# Reshaping a minibinder against a LytTR domain

The starting design is a 64-residue minibinder that rests its third and fourth helices on a largely hydrophobic patch of its target, a LytTR family DNA-binding domain-containing protein from *Intestinibaculum porci*. All structures and effects on binding described here are computed, not measured.

Target sequence: MKVKTNISPKFQETYAIICSDALNEEVEEAVAMLSHQSQPIVVLDRERQVILKPADIYMVKVEGRDVFIYTKQHRYLSRKRLYSMKEQVPDLLQISKSTLVNKAYLDCFEPGFSGSLLIKLENGLSDYVSRHYLPAFKKYLGL

Starting design: GEEEEVTDAELERIFDEADLLRAARRARPLRRFARVVRRYQRRQGEPVSDDLLADALMAYAEGQ

Backbone model:
Amino acid sequence: MKVKTNISPKFQETYAIICSDALNEEVEEAVAMLSHQSQPIVVLDRERQVILKPADIYMVKVEGRDVFIYTKQHRYLSRKRLYSMKEQVPDLLQISKSTLVNKAYLDCFEPGFSGSLLIKLENGLSDYVSRHYLPAFKKYLGL
Amino acid sequence: GEEEEVTDAELERIFDEADLLRAARRARPLRRFARVVRRYQRRQGEPVSDDLLADALMAYAEGQ
């Protein structure tokens, strides 16, 4: 694997981009090393693959047949099913059949339509919580 | 800043479900909501039920 570095004070955090024609063993090993995780979170951005850290993930949502991963500013198509994301990213809490949110980024709860509850994240993302899923927040709240 | 937050004195007045819901509506931020619920649980001597927690979260949301 060829390696280039770009060192400048303009970067606010260190990140890596791995460019390859396929998600192969070489790429997987590199991602594991760089992310200190046993399994990478690889997503699609148009024609390239992007590596995410668990902390980058704000929301995971099933929309039709697809699973989307939302970060602070972008949405990516997931290569993993919803339950796999929940298992891999411990901070993800399920709020409905189709949606996980990262408890690290919860901002507030708002009343929704017809007695439903809306959760808002710090970046403005929101979705509804059914009453059935609200007890999942007990541990997060220290209850 | 200066706001309609739950005060320490209001926490001492949480005895029943109505008190819980009233204090939850005023709580800001979510960490203070948790403090309200823990005070209620301490007064009751048992964990809040799932239904009551849902009601308290709705009250919190309505107060935002």
């Amino acid at each position: 694997m060829k390696v280039k570095t770009n060192i400048s004070p303009k970067f606010q955090e260190t990140y890596a981009i791995i460019c390859s024609d396929a998600l192969n063993e070489e790429v997987e090993e590199a991602v594991a090393m760089l992310s200190h995780q046993s399994q990478p979170i690889v997503v699609l951005d148009r024609e390239r693959q992007v590596i995410l850290k668990p902390a980058d993930i704000y929301m995971v949502k099933v929309e039709g047949r697809d699973v989307f991963i939302y970060t602070k500013q972008h949405r990516y198509l997931s290569r993993k099913r919803l339950y796999s994301m929940k298992e891999q990213v411990p901070d993800l809490l399920q709020i409905s059949k189709s949606t996980l949110v990262n408890k690290a980024y919860l901002d507030c709860f708002e009343p929704g339509f017809s007695g439903s509850l809306l959760i808002k994240l710090e970046n403005g993302l929101s979705d509804y919580v059914s009453r059935h899923y609200l007890p999942a927040f007990k541990k997060y709240l220290g209850l | 800043g200066e706001e309609e937050e739950v005060t320490d004195a209001e926490l001492e007045r949480i005895f029943d479900e109505a008190d819980l819901l009233r204090a939850a509506r005023r709580a800001r931020p979510l960490r203070r909501f948790a403090r309200v619920v823990r005070r209620y649980q301490r007064r009751q001597g048992e964990p809040v039920s799932d239904d009551l927690l849902a009601d308290a979260l709705m009250a919190y949301a309505e107060g935002q």

From helix 3, binder Leu30, Phe33 and Ala34 gather around target Leu141. From helix 4, Leu57, Tyr60 and Ala61 meet target Phe109, while Asp50 forms a salt bridge with target Lys138. Residues numbered above 64 always belong to the target. Each variant is built on and compared with the baseline, the best design so far.

## 1. What does Arg38→Trp + Ala61→Ile do?

It brings a large predicted loss. In the baseline, Arg38 hydrogen-bonds to the backbone of target Leu141, and Ala61 nestles against Phe109, Glu110 and Pro111. The variant cannot be placed reliably; a lost bond, crowding by isoleucine or both could be responsible.

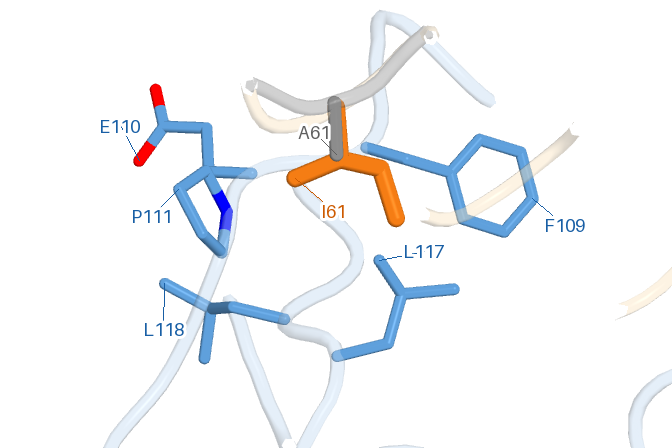
Ala61→Ile overlaid on the baseline pose near target Phe109, Glu110 and Pro111, with the old side chain gray, the new one orange and target residues blue. Here and below, any dashes link polar atoms that lie close in one sampled model; the description keeps to bonds found in a majority of the models.

## 2. How does Leu30→Val + Asp55→Glu fare?

The pair is predicted to be deleterious, and its pose is uncertain. Leu30 touches target Phe109, Tyr140 and Leu141, whereas Asp55 only grazes Arg131. Valine may be too short for that hydrophobic cluster, though the two effects are not separated.

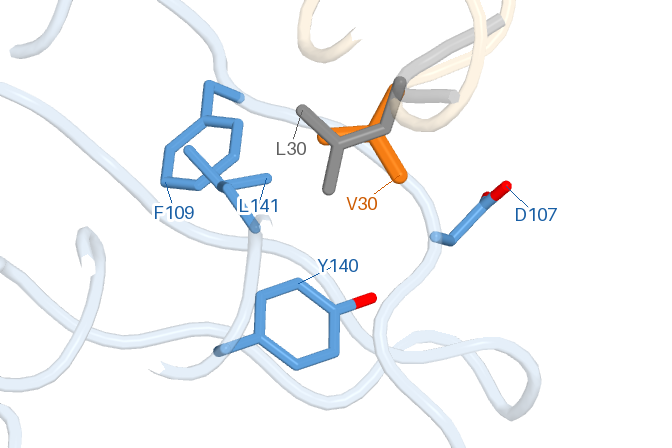
Leu30→Val beside target Phe109, Tyr140 and Leu141.

## 3. What follows from Arg38→Asn + Ser49→Leu?

This variant is far less likely to bind, by the model, and has no clear pose. Asparagine probably cannot reach the backbone of target Leu141 as arginine does. Ser49 hardly meets Lys138, but leucine there might disturb the binder's loop.

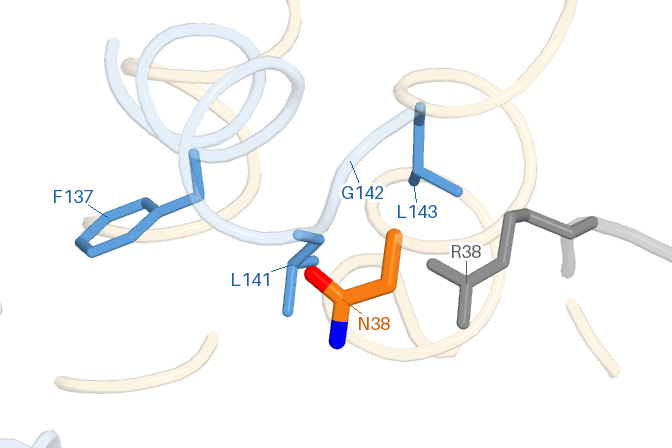
Arg38→Asn overlaid on the baseline pose near target Leu141, Gly142 and Leu143.

## 4. What happens with Leu57→Ala?

The result is a predicted loss. Alanine keeps the contact with target Phe109 but gives up Leu117. New contacts elsewhere, Arg38 with Leu143 and Tyr60 with Cys108, apparently do not compensate for thinner packing in this setting.

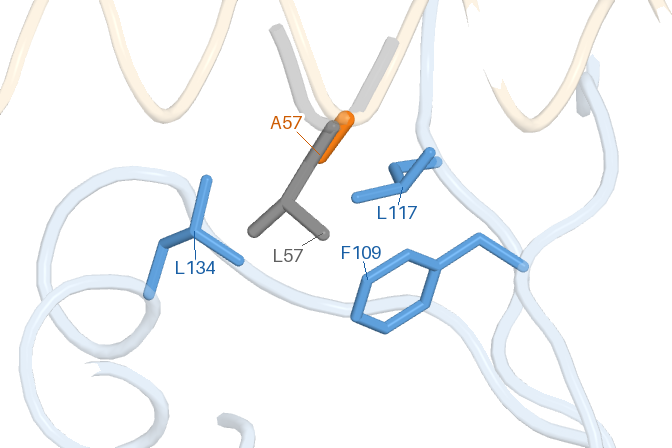
Leu57→Ala with target Phe109, Leu117 and Leu134.

## 5. What is the effect of Phe33→Glu?

It is predicted to be strongly deleterious, leaving no dependable pose. Phe33 lies against target Leu141, and a carboxylate there would probably shed water without finding a charged partner.

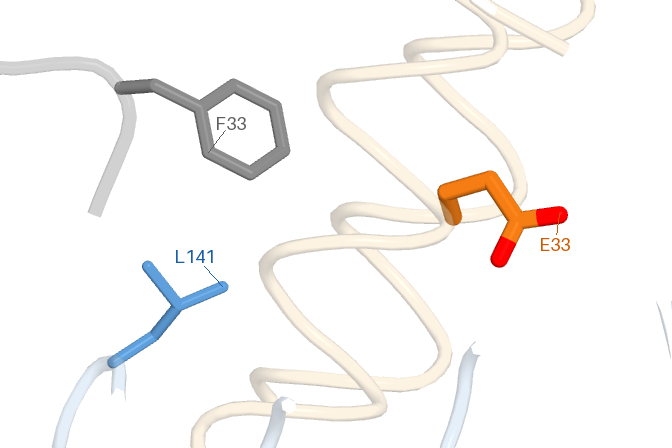
Phe33→Glu overlaid on the baseline pose beside target Leu141.

## 6. What comes of Leu30→Glu + Ala34→Asp?

A large loss is predicted, and the binder's placement becomes unclear. Both original residues touch target Leu141, and Leu30 also reaches Phe109 and Tyr140. Two acids seem poorly suited to so nonpolar a surface.

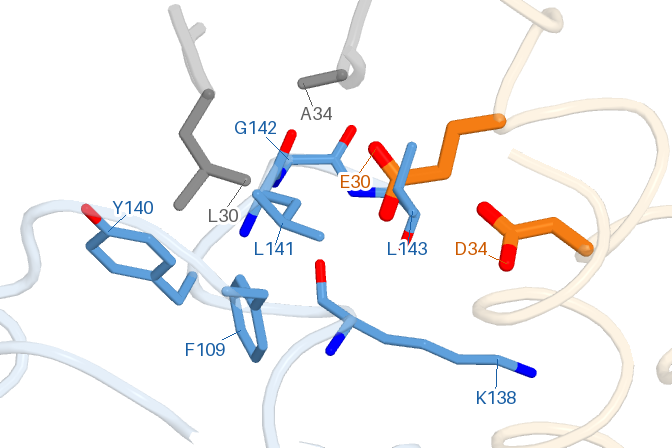
Leu30→Glu + Ala34→Asp overlaid on the baseline pose near target Phe109, Tyr140 and Leu141.

## 7. How does Ser49→Asp compare?

It is predicted to be neutral and is not kept. Like serine, aspartate only brushes target Lys138, so the added charge yields no new salt bridge.

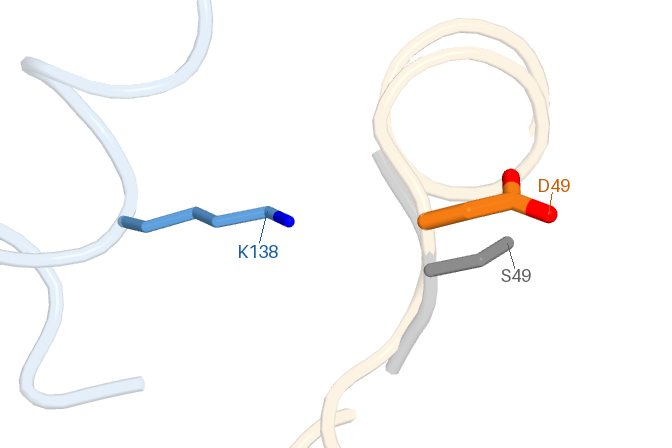
Ser49→Asp next to target Lys138.

## 8. What does Ala61→Leu do?

By the model, binding becomes much less likely, with no settled pose. Alanine's methyl group fits against target Phe109, Glu110 and Pro111. Together with the earlier isoleucine variant, this suggests there is little room for more.

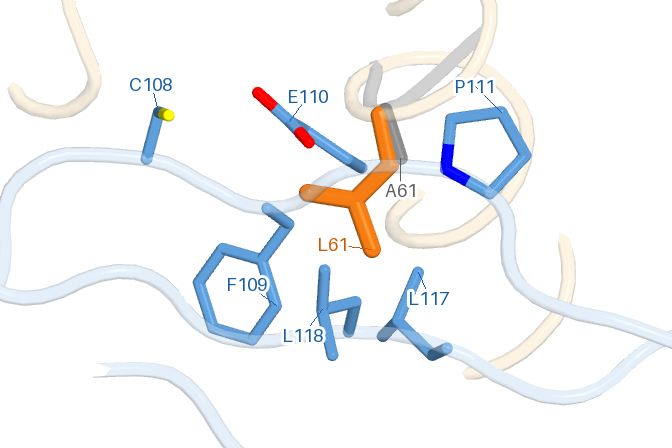
Ala61→Leu overlaid on the baseline pose near target Phe109, Glu110 and Pro111.

## 9. How does Tyr60→Asp fare?

It gives a predicted loss. Tyrosine leans on target Phe109, while the variant has no trustworthy pose. Aspartate may be unwelcome beside that ring and the acidic Glu110, or it may weaken the binder's helix.

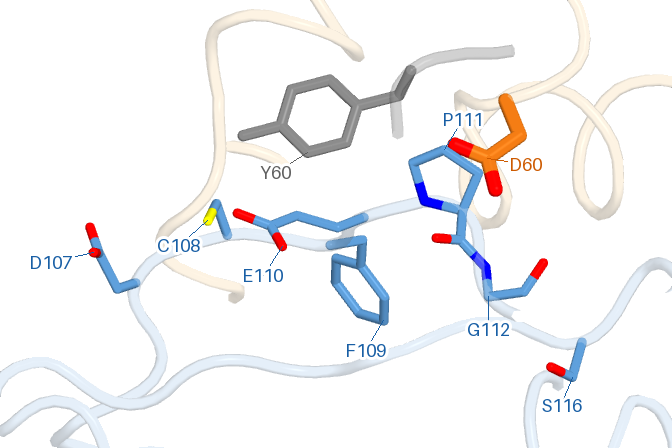
Tyr60→Asp overlaid on the baseline pose near target Cys108, Phe109 and Glu110.

## 10. What happens with Met58→Phe + Tyr60→Phe?

The model makes this pair less likely to bind and cannot place it firmly. Met58 lies on target Pro111 and Leu117, and Tyr60 on Phe109. A rigid ring may fit worse than flexible methionine, but the missing tyrosine hydroxyl could also matter.

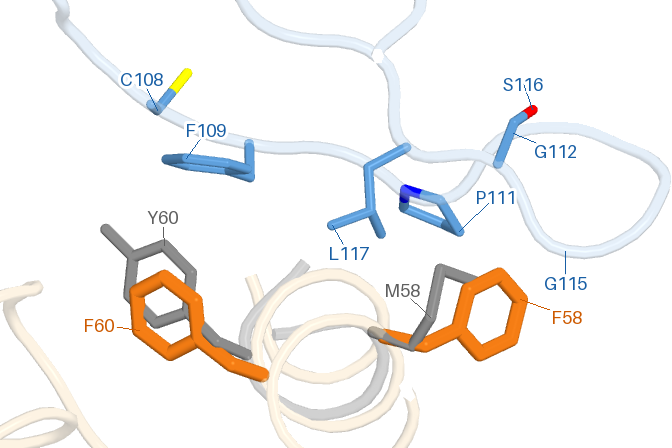
Met58→Phe + Tyr60→Phe with target Phe109, Pro111 and Leu117.

## 11. What follows from Asp51→Tyr + Leu57→Trp?

The predicted loss is large, and no reliable pose emerges. Asp51 only skims target Arg131, whereas Leu57 sits against Phe109 and Leu117. Tryptophan plausibly overfills that central site, although tyrosine may contribute.

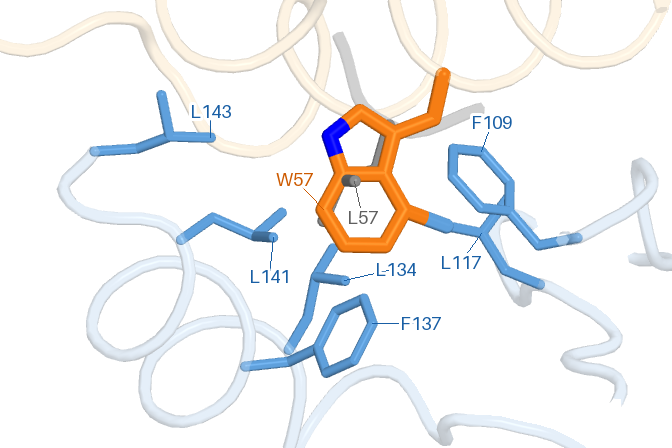
Leu57→Trp among target Phe109, Leu117, Leu134 and Phe137.

## 12. What comes of Ala54→Trp + Tyr60→Ser?

This is a predicted gain, and it becomes the baseline. Ala54 scarcely reaches target Arg131 and Leu134; tryptophan spreads across both, plus Leu117, Val129 and Ser130. Ser60 gives up tyrosine's contact with Phe109.

Elsewhere, binder Arg28 gains a salt bridge with Glu110, and Leu30 adds a backbone hydrogen bond with Asp107 and contact with Phe137. The broad indole ring covering unused surface is a likely explanation, but neither mutation is tested alone.

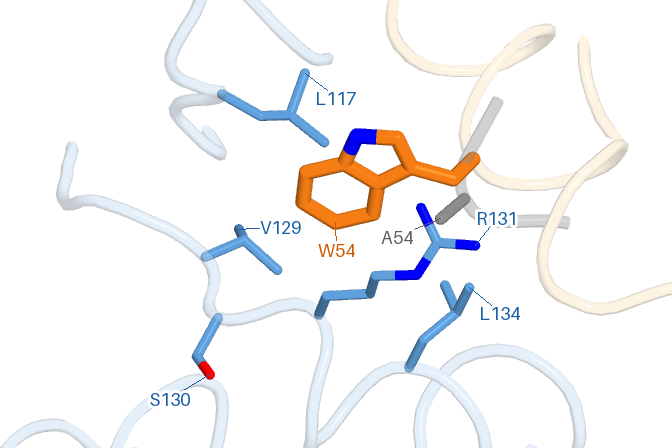
Ala54→Trp with target Leu117, Val129, Ser130, Arg131 and Leu134.

## 13. What is the effect of Arg28→Met?

The mutation is predicted to be deleterious. Methionine still touches target Cys108 but cannot form the salt bridge with Glu110, which seems to outweigh any relief from the like charge of Lys120. Trp54 also loses Ser130, while Ala34 regains Leu141.

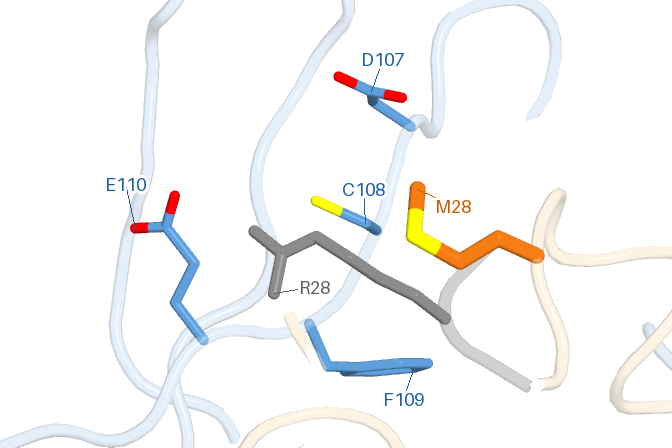
Arg28→Met beside target Cys108 and Glu110.

## 14. What does Leu57→Ala do on this baseline?

It produces a large predicted gain and is carried forward. Here alanine keeps both target Phe109 and Leu117. Binder Phe33 gains Phe109, Ala34 gains Leu141 and Arg38 gains Leu143, while Leu30 loses Phe137, Leu53 loses Leu143 and Trp54 loses Val129.

The same mutation is a predicted loss on the starting design. With Trp54 and Ser60 present, a smaller side chain may let the helices settle more comfortably: a mutation's value depends on its neighbours.

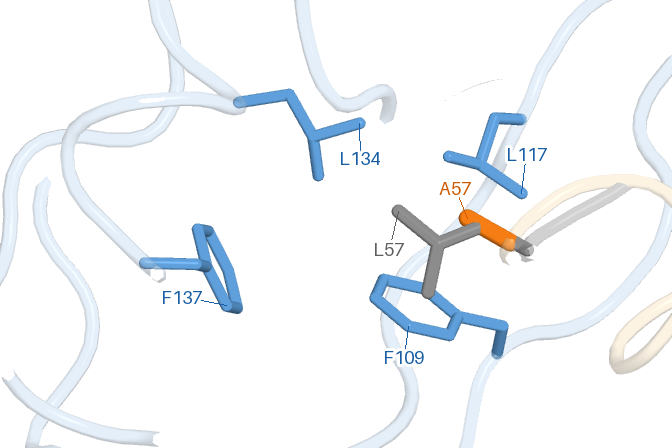
Leu57→Ala among target Phe109, Leu117, Leu134 and Phe137.

## 15. How does Arg28→Lys + Val37→Leu compare?

The pair is predicted to be beneficial, and both mutations join the baseline. Arg28 by now only grazes target residues Asp107 to Glu110; lysine rests on Cys108 and hydrogen-bonds to the Phe109 backbone. Leu37 keeps valine's contact with Leu143, which Arg38 loses. The new bond or leucine's longer reach could explain the gain.

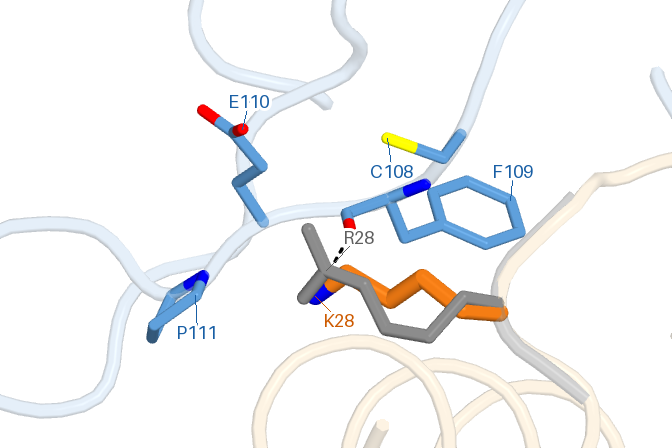
Arg28→Lys near target Cys108, Phe109 and Glu110.

## 16. What happens with Ala34→Arg + Leu53→Phe?

Binding is far less likely, by the model, and the pose is unresolved. Ala34 sits against target Leu141, and Leu53 against Leu134 and Lys138. Either bulkier replacement could push the surfaces apart.

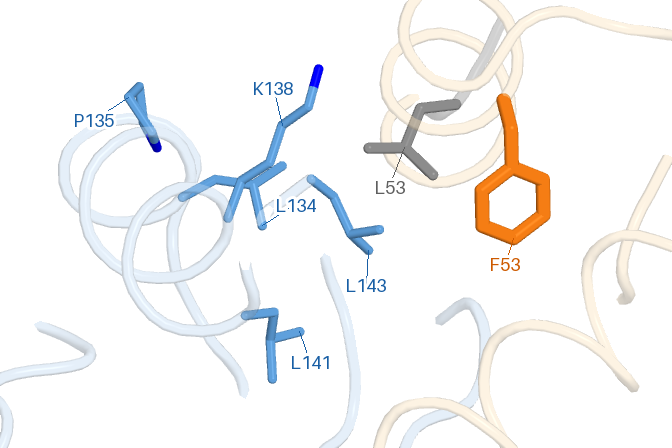
Leu53→Phe with target Leu134, Lys138 and Leu141.

## 17. How does Leu37→Lys + Leu53→Ile fare?

It is predicted to be highly deleterious, with no convincing placement. Lysine brings charge to a hydrophobic contact with target Leu143. Isoleucine branches closer to the backbone than leucine and may fit Leu134 and Lys138 less well.

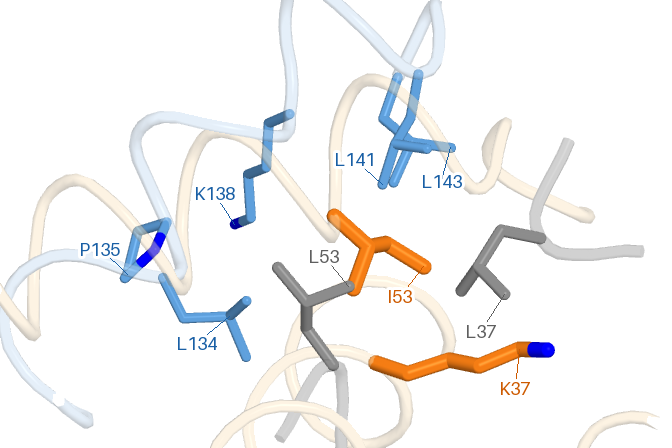
Leu37→Lys + Leu53→Ile overlaid on the baseline pose near target Leu134, Lys138 and Leu143.

## 18. What follows from Leu30→Asn + Leu53→His?

A large predicted loss results, and the pose is in doubt. Leu30 contacts target Leu106, Phe109 and Tyr140, while Leu53 contacts Leu134 and Lys138. More polar side chains probably weaken the packing at one or both sites.

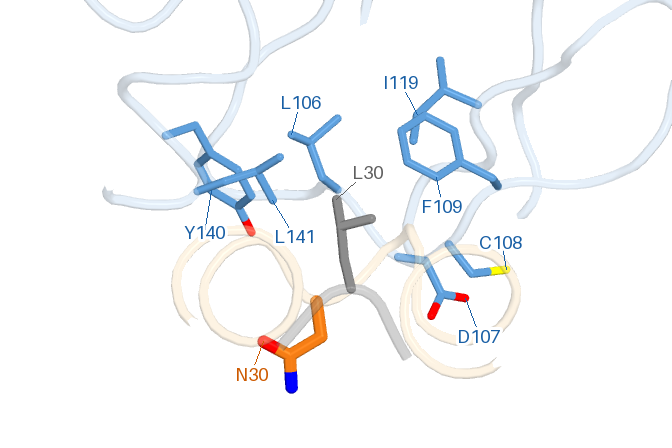
Leu30→Asn overlaid on the baseline pose near target Leu106, Phe109 and Tyr140.

## 19. What does Phe33→Tyr do?

It is predicted to be strongly deleterious. Phe33 lies against target Phe109 and Leu141, and one added hydroxyl leaves the binder without a reliable pose. As with glutamate, the site appears to reject a polar group, and space may also be tight.

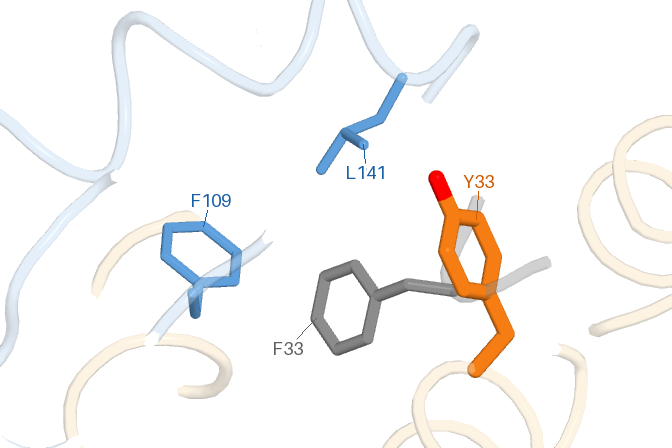
Phe33→Tyr overlaid on the baseline pose beside target Phe109 and Leu141.

## Which design comes out best?

Variant 15 does, carrying Arg28→Lys + Val37→Leu + Ala54→Trp + Leu57→Ala + Tyr60→Ser. By the model, it is far more likely to bind than the starting design, and its interface is predicted with confidence.

Final design: GEEEEVTDAELERIFDEADLLRAARRAKPLRRFARVLRRYQRRQGEPVSDDLLWDAAMASAEGQ

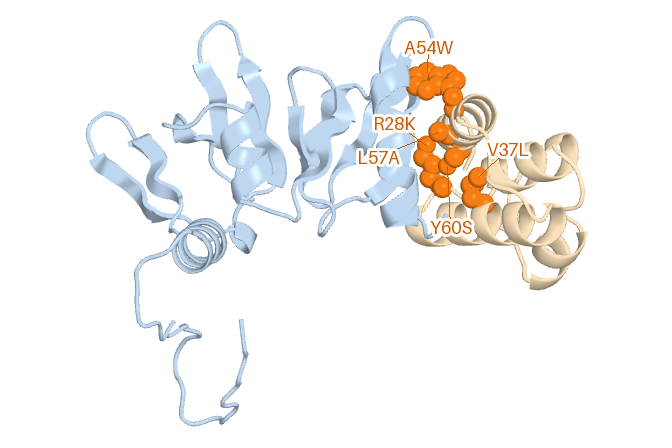
The final complex, with the target pale blue, the binder pale orange and side chains that differ from the start as orange spheres.

## What does this target want from a binder?

The predictions favor a closely fitted hydrophobic face. On helix 3, that means Leu30 against target Leu106, Phe109 and Tyr140, Phe33 and a small Ala34 against Leu141, and an aliphatic residue at 37 against Leu143. On helix 4, they favor Leu53 and a broad Trp54 around target Leu134, flexible Met58 on Leu117, and alanines at 57 and 61 over Phe109. Ala57 is favored only in the designs carrying Trp54 and Ser60.

Around this face, the best model has binder Lys28 and Arg38 hydrogen-bonding to the target backbone, and Asp50 and Asp51 pairing with target Lys138 and Arg131.

The predictions argue against polar groups at 33, bulk at 61, methionine at 28 and aspartate at 60. Less directly, paired mutations warn against polar residues at 30, 34 and 37, a large ring at 57, and replacing Arg38 or Leu53.